# Design review: a minibinder against a hydroxylase-like N-terminal domain

The target is the gamma-butyrobetaine hydroxylase-like N-terminal domain-containing protein from Chloroflexota; the sequence shown may be one domain of it.

Target sequence: MMNNYLVPVSFLLDEEKRQLILTWSDEHESLHNWETLRWACPCAWCAGEGGQPGMLQSRQSLTSEETTLDNLQPVGRYGLTPIWEDGHKTGIYTFEKLRAMCECDECKKNASQAERYPKR

Starting minibinder, 94 residues: NLLFEFHKVPYVRRLKRRLLLALREHQINKGISEPLTEKDIDDLVENKSDEEVYDFLEKNEEEFLDAVKEKYDVEEVEGEGGGPLPFFIFRVKQ

Backbone model:
């Protein structure tokens, strides 16, 4: 069953700030720093598969080329593939994942507030 | 035509505002005697239907397209799998 009530309607690439901003159908603007986005790449190489660590899990840092977002390719109606300057383009980020990863001040405040309260 | 493709997507208020602000900046830079005001933009965003906003942009099509291309590199893409809605990628110039 598809969850298609929250969809992006536009994508904004800001090279100066090195940010990706999505405008969503519910008027939210999600903010994604390029480096954070690359660290979260879900592809089998970056994130691992079958319980094995991915290639990024042993890294201490990423290069400029690995974290420079050149372009985006939407995938179906459910996700997005970033195209990075180092040529990497194998990660498919679902819109659900992207929405959960938002780094805007409101979303960061909400996440920080959740961590202050016990899970009970 | 980029304007025609914008007609195919939901005109959420933030997208309307992005486009109208680009037009205003362009008009100011060109020295237009009566540029779109922030109050005009607020009215268009809050009080007009998507069709009314589209008609406004269409009446000002050449100026609007120049304004958008001056501020952004815009690419329209369709998702893999043939979804019905285009996606717009705006790349801030500068």

The site is built mainly from target strands. Val9 to Leu13 form a largely nonpolar edge, Thr23 to Glu29 add acidic Glu27 and Glu29, and Asp70 to Pro74 lie close by. Target loops contribute Met1, Tyr5, Pro8 and Arg77, among others. In the starting model, the binder's strand 2 (Phe87 to Val92) pairs with the target strand around Phe11 and Leu13, while Arg13, Arg14 and Arg18 on its helix 2 face the acidic strand. These structures and binding effects are plausible, but they are all computed and none has been measured.

## 1. Val12Tyr + Gly79Tyr

Val12Tyr + Gly79Tyr is predicted to weaken binding, so the parent stays. Both swaps sit in binder loops. In the parent, Val12 packs against the target's Ser25 and Glu27, while Gly79 makes only slight contact with Pro74 and Gly76. The variant has no reliable modelled pose, so its new contacts cannot be read. Two much larger side chains may be hard to fit here, but the pair does not show which one matters more.

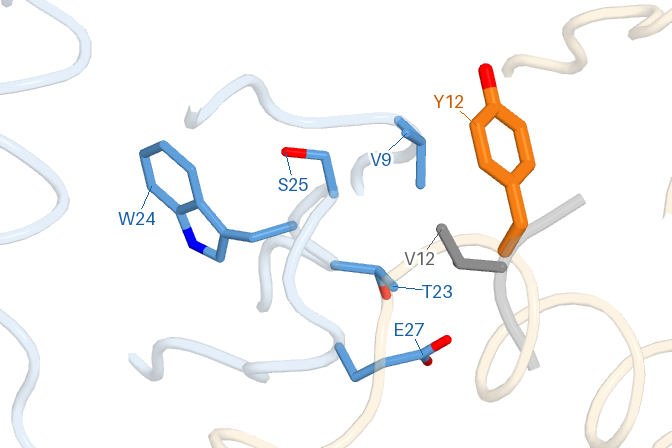
Val12Tyr, with the variant laid onto the parent's pose: old side chain gray, new one orange, and target residues including Val9, Ser25 and Glu27 blue. These views use one predicted model apiece and draw its polar contacts as dashes; the text follows the consensus of the predictions, so the two can differ.

## 2. Glu75Asp + Phe88Glu

In silico, Glu75Asp + Phe88Glu should lower affinity for the target by a wide margin, and the parent is kept. Glu75, on strand 1, only grazes the target's Asn71. Phe88, on strand 2, pairs backbone to backbone with the target's Phe11. The model cannot place the variant with confidence. A likely reason is that Phe88Glu brings a negative charge to a strand lying along a mostly nonpolar target edge.

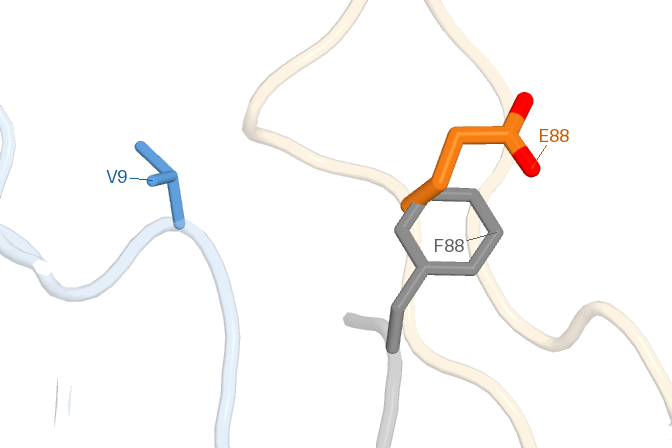
Phe88Glu, with the variant laid onto the parent's pose, beside the target's Val9.

## 3. Gly79Gln + Phe90Arg

Gly79Gln + Phe90Arg and binding to the target. Predicted direction: sharply downward, with no change of parent. Phe90 is central to strand 2: it packs on the target's Ser10 and Leu12, and its backbone pairs with Phe11 and Leu13. Gly79 again has little contact to lose. No dependable pose emerges for the variant. Arginine's charge probably suits the space beside Leu12 less well than phenylalanine's nonpolar ring, though Gly79Gln could also contribute.

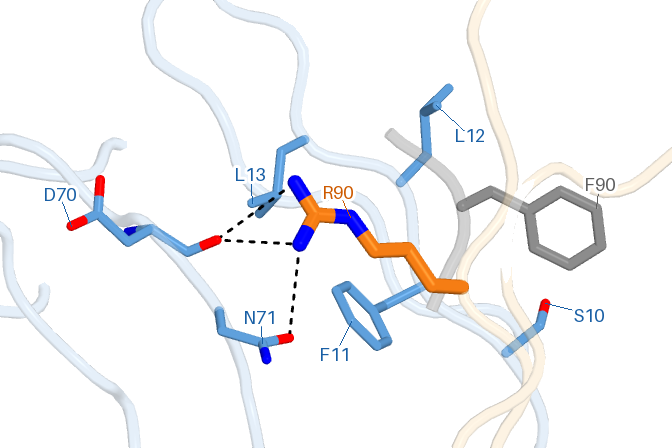
Phe90Arg, with target residues including Ser10, Phe11, Leu12 and Leu13.

## 4. Arg13Lys + Glu80Lys

Arg13Lys + Glu80Lys has almost no predicted effect on binding, and the parent is retained. On helix 2, Lys13 keeps its packing and backbone hydrogen bond to the target's Glu27 but loses the salt bridge that Arg13 makes. In the loop, Lys80 gives up Glu80's backbone pairing with the target's Gly76 and makes only light contact with Gln73, Pro74 and Gly76. Binder Ile89 also stops packing on the target's Phe11. These losses would suggest a cost, so the contacts do not explain the near tie.

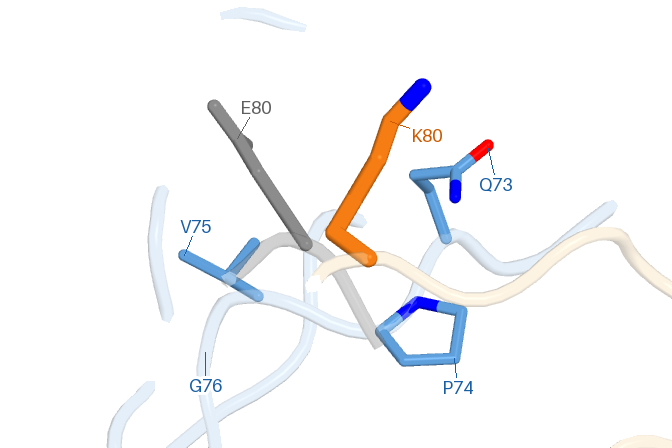
Glu80Lys, with the target's Gln73, Pro74, Val75 and Gly76.

## 5. Glu75Tyr + Val92Tyr

In silico, Glu75Tyr + Val92Tyr should raise affinity for the target, and this variant becomes the parent. Glu75 barely meets the target's Asn71, whereas Tyr75 packs on Phe11 and Pro74 and hydrogen-bonds to Asn71. At position 92 the packing on the target's Leu12 remains, but the pose shifts and the backbone pairing moves from Leu13 to Phe11. Binder Leu15 gains packing on the target's Val9, while Tyr72 and Phe87 lose contacts with Leu12 and Phe11. Tyrosine's mix of aromatic ring and polar hydroxyl plausibly suits the mixed surface at position 75, but the gain belongs to the pair.

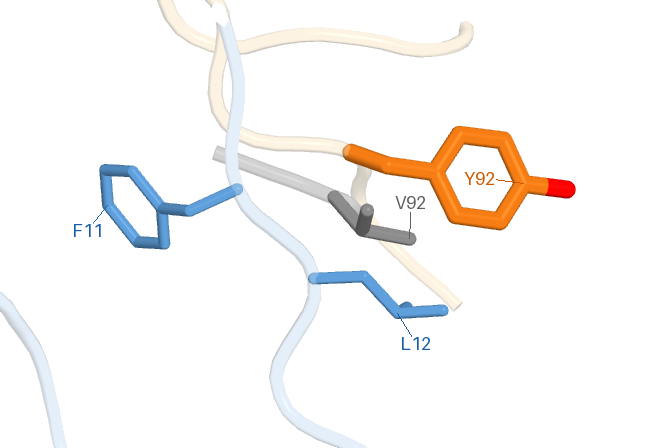
Val92Tyr, with the old binder laid onto the new pose, beside the target's Phe11 and Leu12.

## 6. Val12Ser + Ile89Arg

Val12Ser + Ile89Arg and binding to the target. Predicted direction: steeply downward, leaving the parent in place. Val12 now packs on the target's Val9, Ser25 and Glu27, and Ile89 on strand 2 packs on Pro8 and Phe11. The variant's pose is too uncertain to read. Both swaps replace nonpolar side chains with polar ones, and the charge of Arg89 is likely to sit poorly beside Pro8 and Phe11. Their separate costs remain unknown.

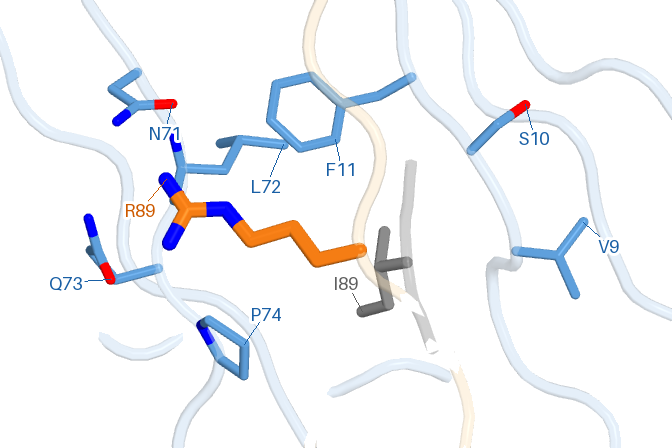
Ile89Arg, with the variant laid onto the parent's pose, near target residues including Val9, Phe11 and Pro74.

## 7. Val12Asn + Tyr92Val

Val12Asn + Tyr92Val is predicted to weaken binding greatly, so the parent holds. Asn12 hydrogen-bonds through its side chain to the backbone of the target's Trp24 and still packs on Glu27, but it loses Val9 and Ser25. Val92 restores the starting residue, along with its pairing to the target's Leu13. The pose shifts: binder Tyr72, Phe87 and Phe88 regain contacts with the target strand, while Leu15 leaves Val9 and Arg18 loses its salt bridge with Glu29. One plausible cost is the loss of nonpolar contact with Val9, from both Val12 and Leu15.

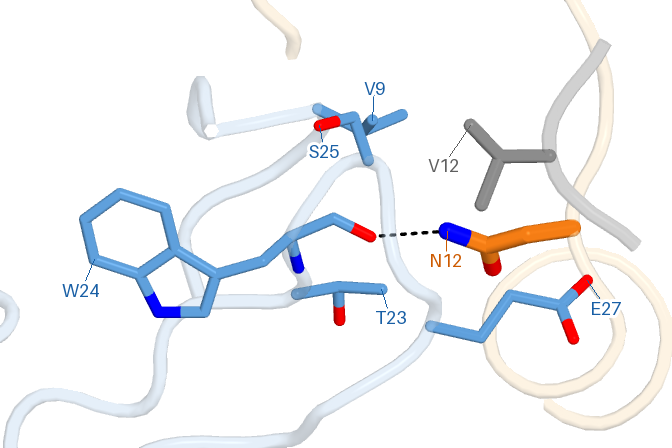
Val12Asn, with target residues including Val9, Trp24, Ser25 and Glu27.

## 8. His7Lys + Val12Asn

In silico, His7Lys + Val12Asn should lower affinity for the target, and the parent remains. Residue 7, on helix 1, has no steady target contact before or after. Asn12 again bonds to the backbone of the target's Trp24, but loses Val12's packing on Val9, Ser25 and Glu27. In the shifted pose, binder Arg13 gains a salt bridge with Glu27, while Leu15 leaves Val9 and Tyr75 leaves Phe11. Position 12 is the likelier source of the loss, since residue 7 does not touch the target, but the pair does not prove it.

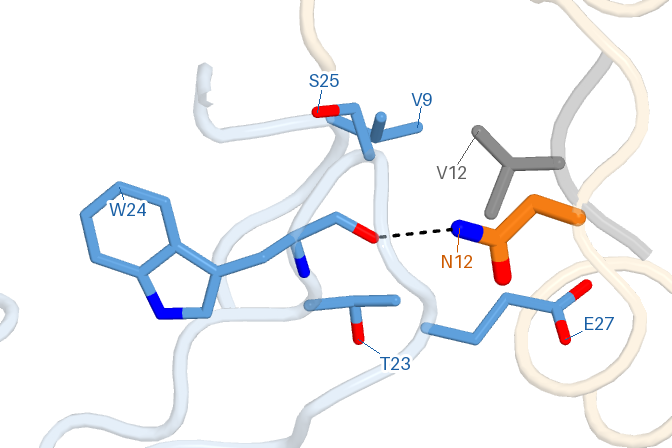
Val12Asn in the His7Lys variant, with target residues including Val9, Trp24, Ser25 and Glu27.

## 9. Tyr11His + Glu61Lys

Tyr11His + Glu61Lys and binding to the target. Predicted direction: upward, making this variant the new parent. Tyr11, in a loop, only brushes the target's Met2, and His11 has no steady contact. Residue 61, on helix 4, touches nothing on the target in either version. Elsewhere, binder Pro10 gains packing on Val9 and Tyr75 on Gln73, while Glu78, Leu85 and Phe87 each lose a contact with Arg77. These changes do not clearly account for the gain, which cannot be assigned to either swap.

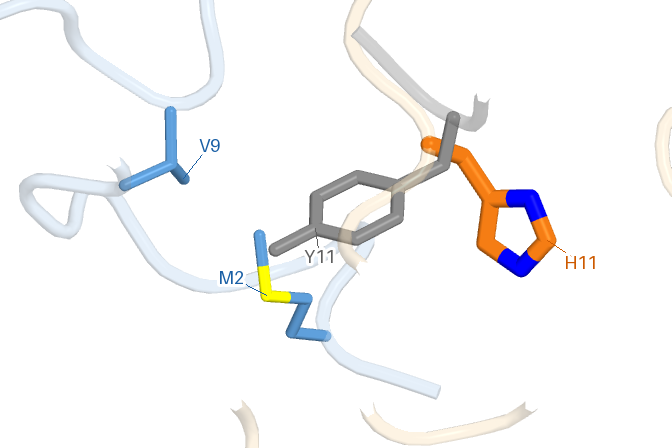
Tyr11His, with the target's Met2 and Val9.

## 10. Gly82His + Leu85Phe

Gly82His + Leu85Phe is predicted to weaken binding severely, and the parent carries on. Both swaps lie in the loop before strand 2. His82 keeps the backbone hydrogen bond to the target's Arg77 that Gly82 makes, but Phe85 loses Leu85's packing on Met1. The pose shifts, and on helix 2 Leu15 leaves the target's Val9 while Arg18 loses its salt bridge with Glu29. The added bulk may disturb how the loop sits, although no variant separates the two swaps.

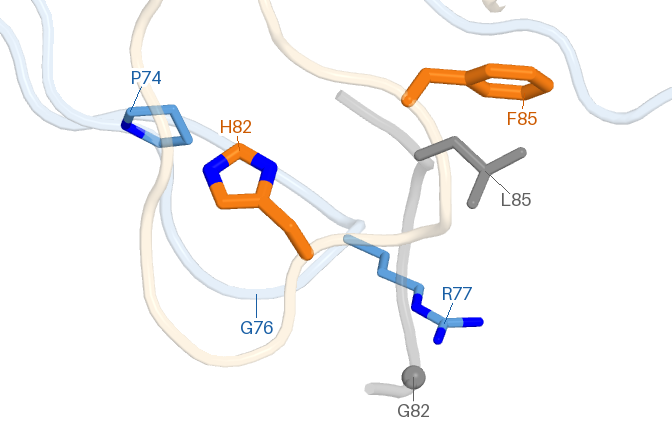
Gly82His and Leu85Phe, with the old binder laid onto the new pose, near the target's Pro74, Gly76 and Arg77.

## 11. Glu76Leu + Gln94Ile

In silico, Glu76Leu + Gln94Ile should lower affinity for the target, so the parent is unchanged. Glu76, on strand 1, makes light contact with the target's Pro74, and Leu76 makes none that lasts. Near the chain's end, Gln94 packs on the target's Leu12, whereas Ile94 only skims Glu15. The pose shifts, costing Arg18 its salt bridge with Glu29 and Leu15 its packing on Val9. The lost contacts fit the result, but do not say which swap drives it.

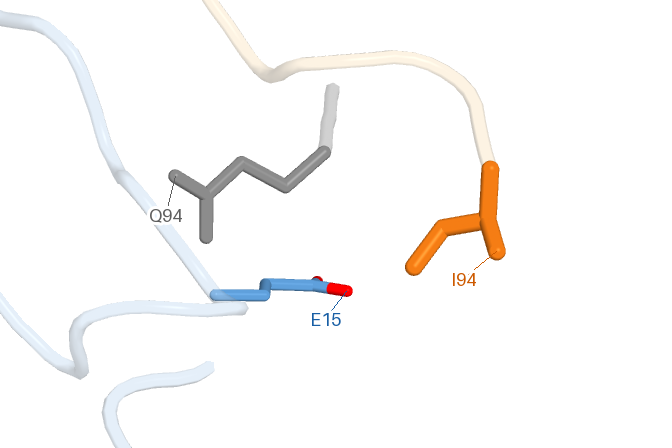
Gln94Ile, with the old binder laid onto the new pose, beside the target's Glu15.

## 12. Tyr75Leu + Pro84Glu

Tyr75Leu + Pro84Glu and binding to the target. Predicted direction: strongly downward, with the parent kept. Leu75 still packs on the target's Phe11 and Pro74 but loses contact with Gln73 and the hydrogen bond to Asn71, as expected for a side chain with no hydroxyl. In the loop, Glu84 gains a salt bridge with the target's Arg77 but gives up Pro84's packing on Tyr5. The new charge pairing does not rescue the variant.

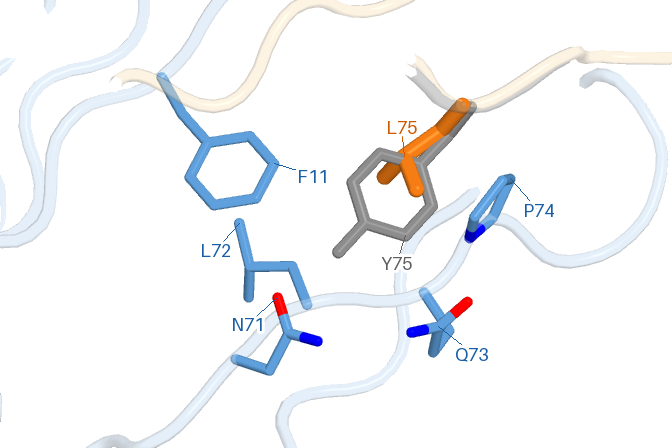
Tyr75Leu, with target residues including Phe11, Asn71, Gln73 and Pro74.

## 13. Arg14Ile + Gly83Ala

Arg14Ile + Gly83Ala is predicted to weaken binding by a large margin, and the parent stands. Arg14, on helix 2, packs on the target's Thr23, Glu27 and Glu29, hydrogen-bonds to Glu27, and forms a salt bridge with Glu29. Ile14 keeps only packing on Glu29. Ala83 also loses Gly83's backbone hydrogen bond to the target's Tyr5. An uncharged isoleucine cannot replace arginine's pairing with the acidic strand, which is a likely part of the cost.

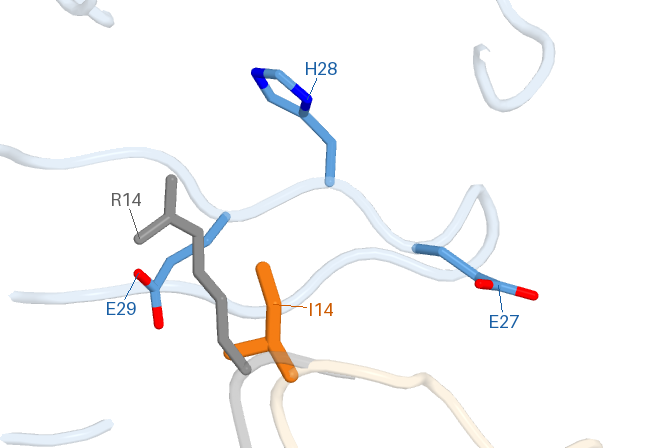
Arg14Ile, with the old binder laid onto the new pose, near the target's Glu27, His28 and Glu29.

## 14. Tyr54Leu + Tyr75Glu

In silico, Tyr54Leu + Tyr75Glu should lower affinity for the target by a wide margin, and the parent persists. Residue 54, on helix 4, has no steady target contact in either version. Tyr75 packs on the target's Phe11, Gln73 and Pro74 and bonds to Asn71; Glu75, the starting residue, only touches Asn71 lightly. Losing the aromatic contact is the likelier cause, though Tyr54Leu could still act indirectly.

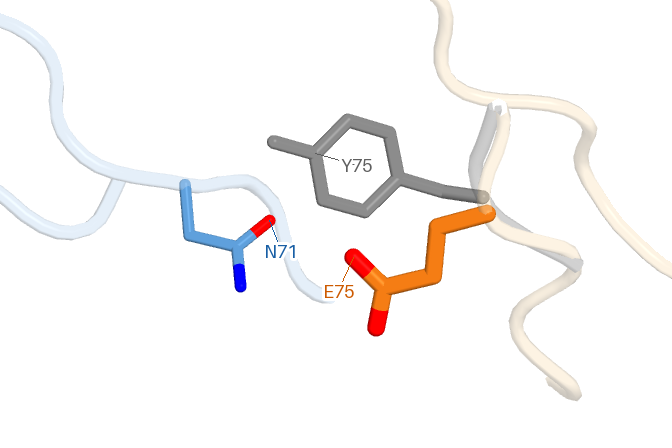
Tyr75Glu, with the old binder laid onto the new pose, beside the target's Asn71.

## 15. Val12Asn + Arg14Lys

Val12Asn + Arg14Lys and binding to the target. Predicted direction: downward, and the parent is not replaced. Asn12 keeps its packing on the target's Val9 and bonds to Trp24's backbone, but loses Ser25. Lys14 retains the salt bridge with Glu29, yet loses the packing on Thr23, Glu27 and Glu29 and the hydrogen bonds to Glu27. Keeping the positive charge alone evidently does not preserve all that Arg14 does in the model.

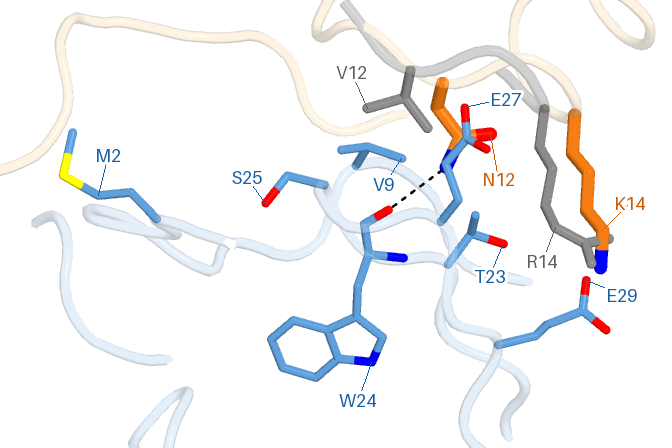
Val12Asn and Arg14Lys, with target residues including Val9, Trp24, Glu27 and Glu29.

## 16. Val12Met + Ile89Thr

Val12Met + Ile89Thr is predicted to weaken binding heavily, so the parent is retained. Val12 packs on the target's Val9 and Ser25, and Ile89 on Pro8, Val9, Ser10 and Phe11. The variant has no trustworthy pose. Threonine is smaller and more polar than isoleucine, so it probably fills this nonpolar patch less well; the part played by Met12 is unclear.

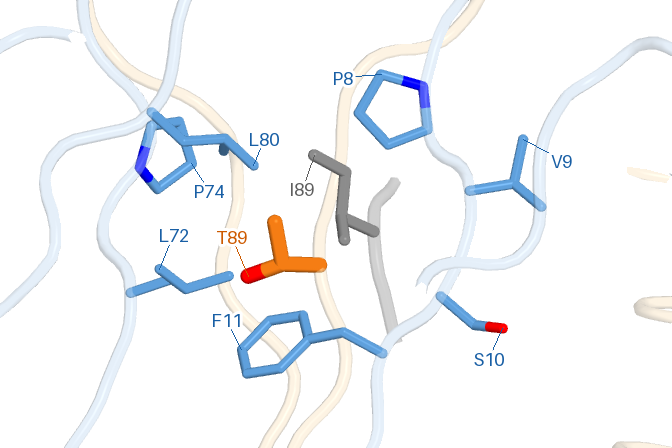
Ile89Thr, with the variant laid onto the parent's pose, near target residues including Pro8, Val9, Ser10 and Phe11.

## The best design

The best design is the Tyr11His + Glu61Lys variant, which also carries Glu75Tyr + Val92Tyr. It is predicted to bind far better than the starting design.

Final sequence: NLLFEFHKVPHVRRLKRRLLLALREHQINKGISEPLTEKDIDDLVENKSDEEVYDFLEKNKEEFLDAVKEKYDVYEVEGEGGGPLPFFIFRYKQ

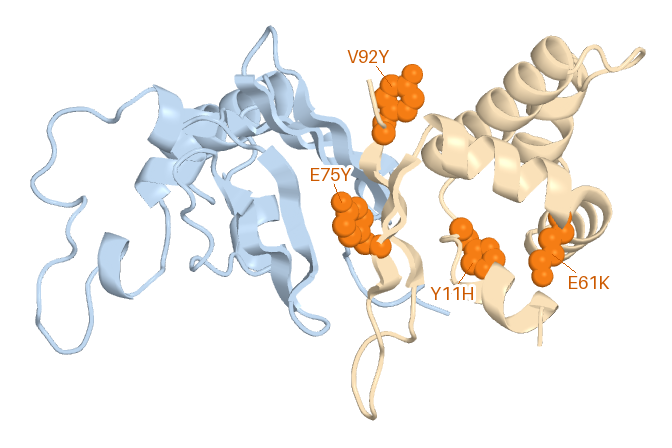
The whole final complex, with the target pale blue, the binder pale orange, and side chains that differ from the start shown as orange spheres.

## What this target wants from a binder

The predictions favor a nonpolar strand 2 along the target's Val9 to Leu13 edge. Ile89 is best left as isoleucine: arginine and threonine both accompany large predicted losses. Phe88 and Phe90 also look worth keeping, with charge avoided at either, though each was tested only once and alongside another swap.

At position 75, tyrosine is favored for reaching Phe11, Gln73, Pro74 and Asn71 together; leucine and glutamate both coincide with large losses. Tyr92 is supported by its paired gain and by the loss when valine returns, but neither result isolates it.

Facing Glu27 and Glu29, position 14 favors arginine over isoleucine or lysine. Position 12 favors a compact, nonpolar valine: tyrosine, serine, asparagine and methionine all appear in weaker variants, always with a partner swap. In the loop from 82 to 85, the predictions advise caution with added bulk or charge, even where a new salt bridge forms.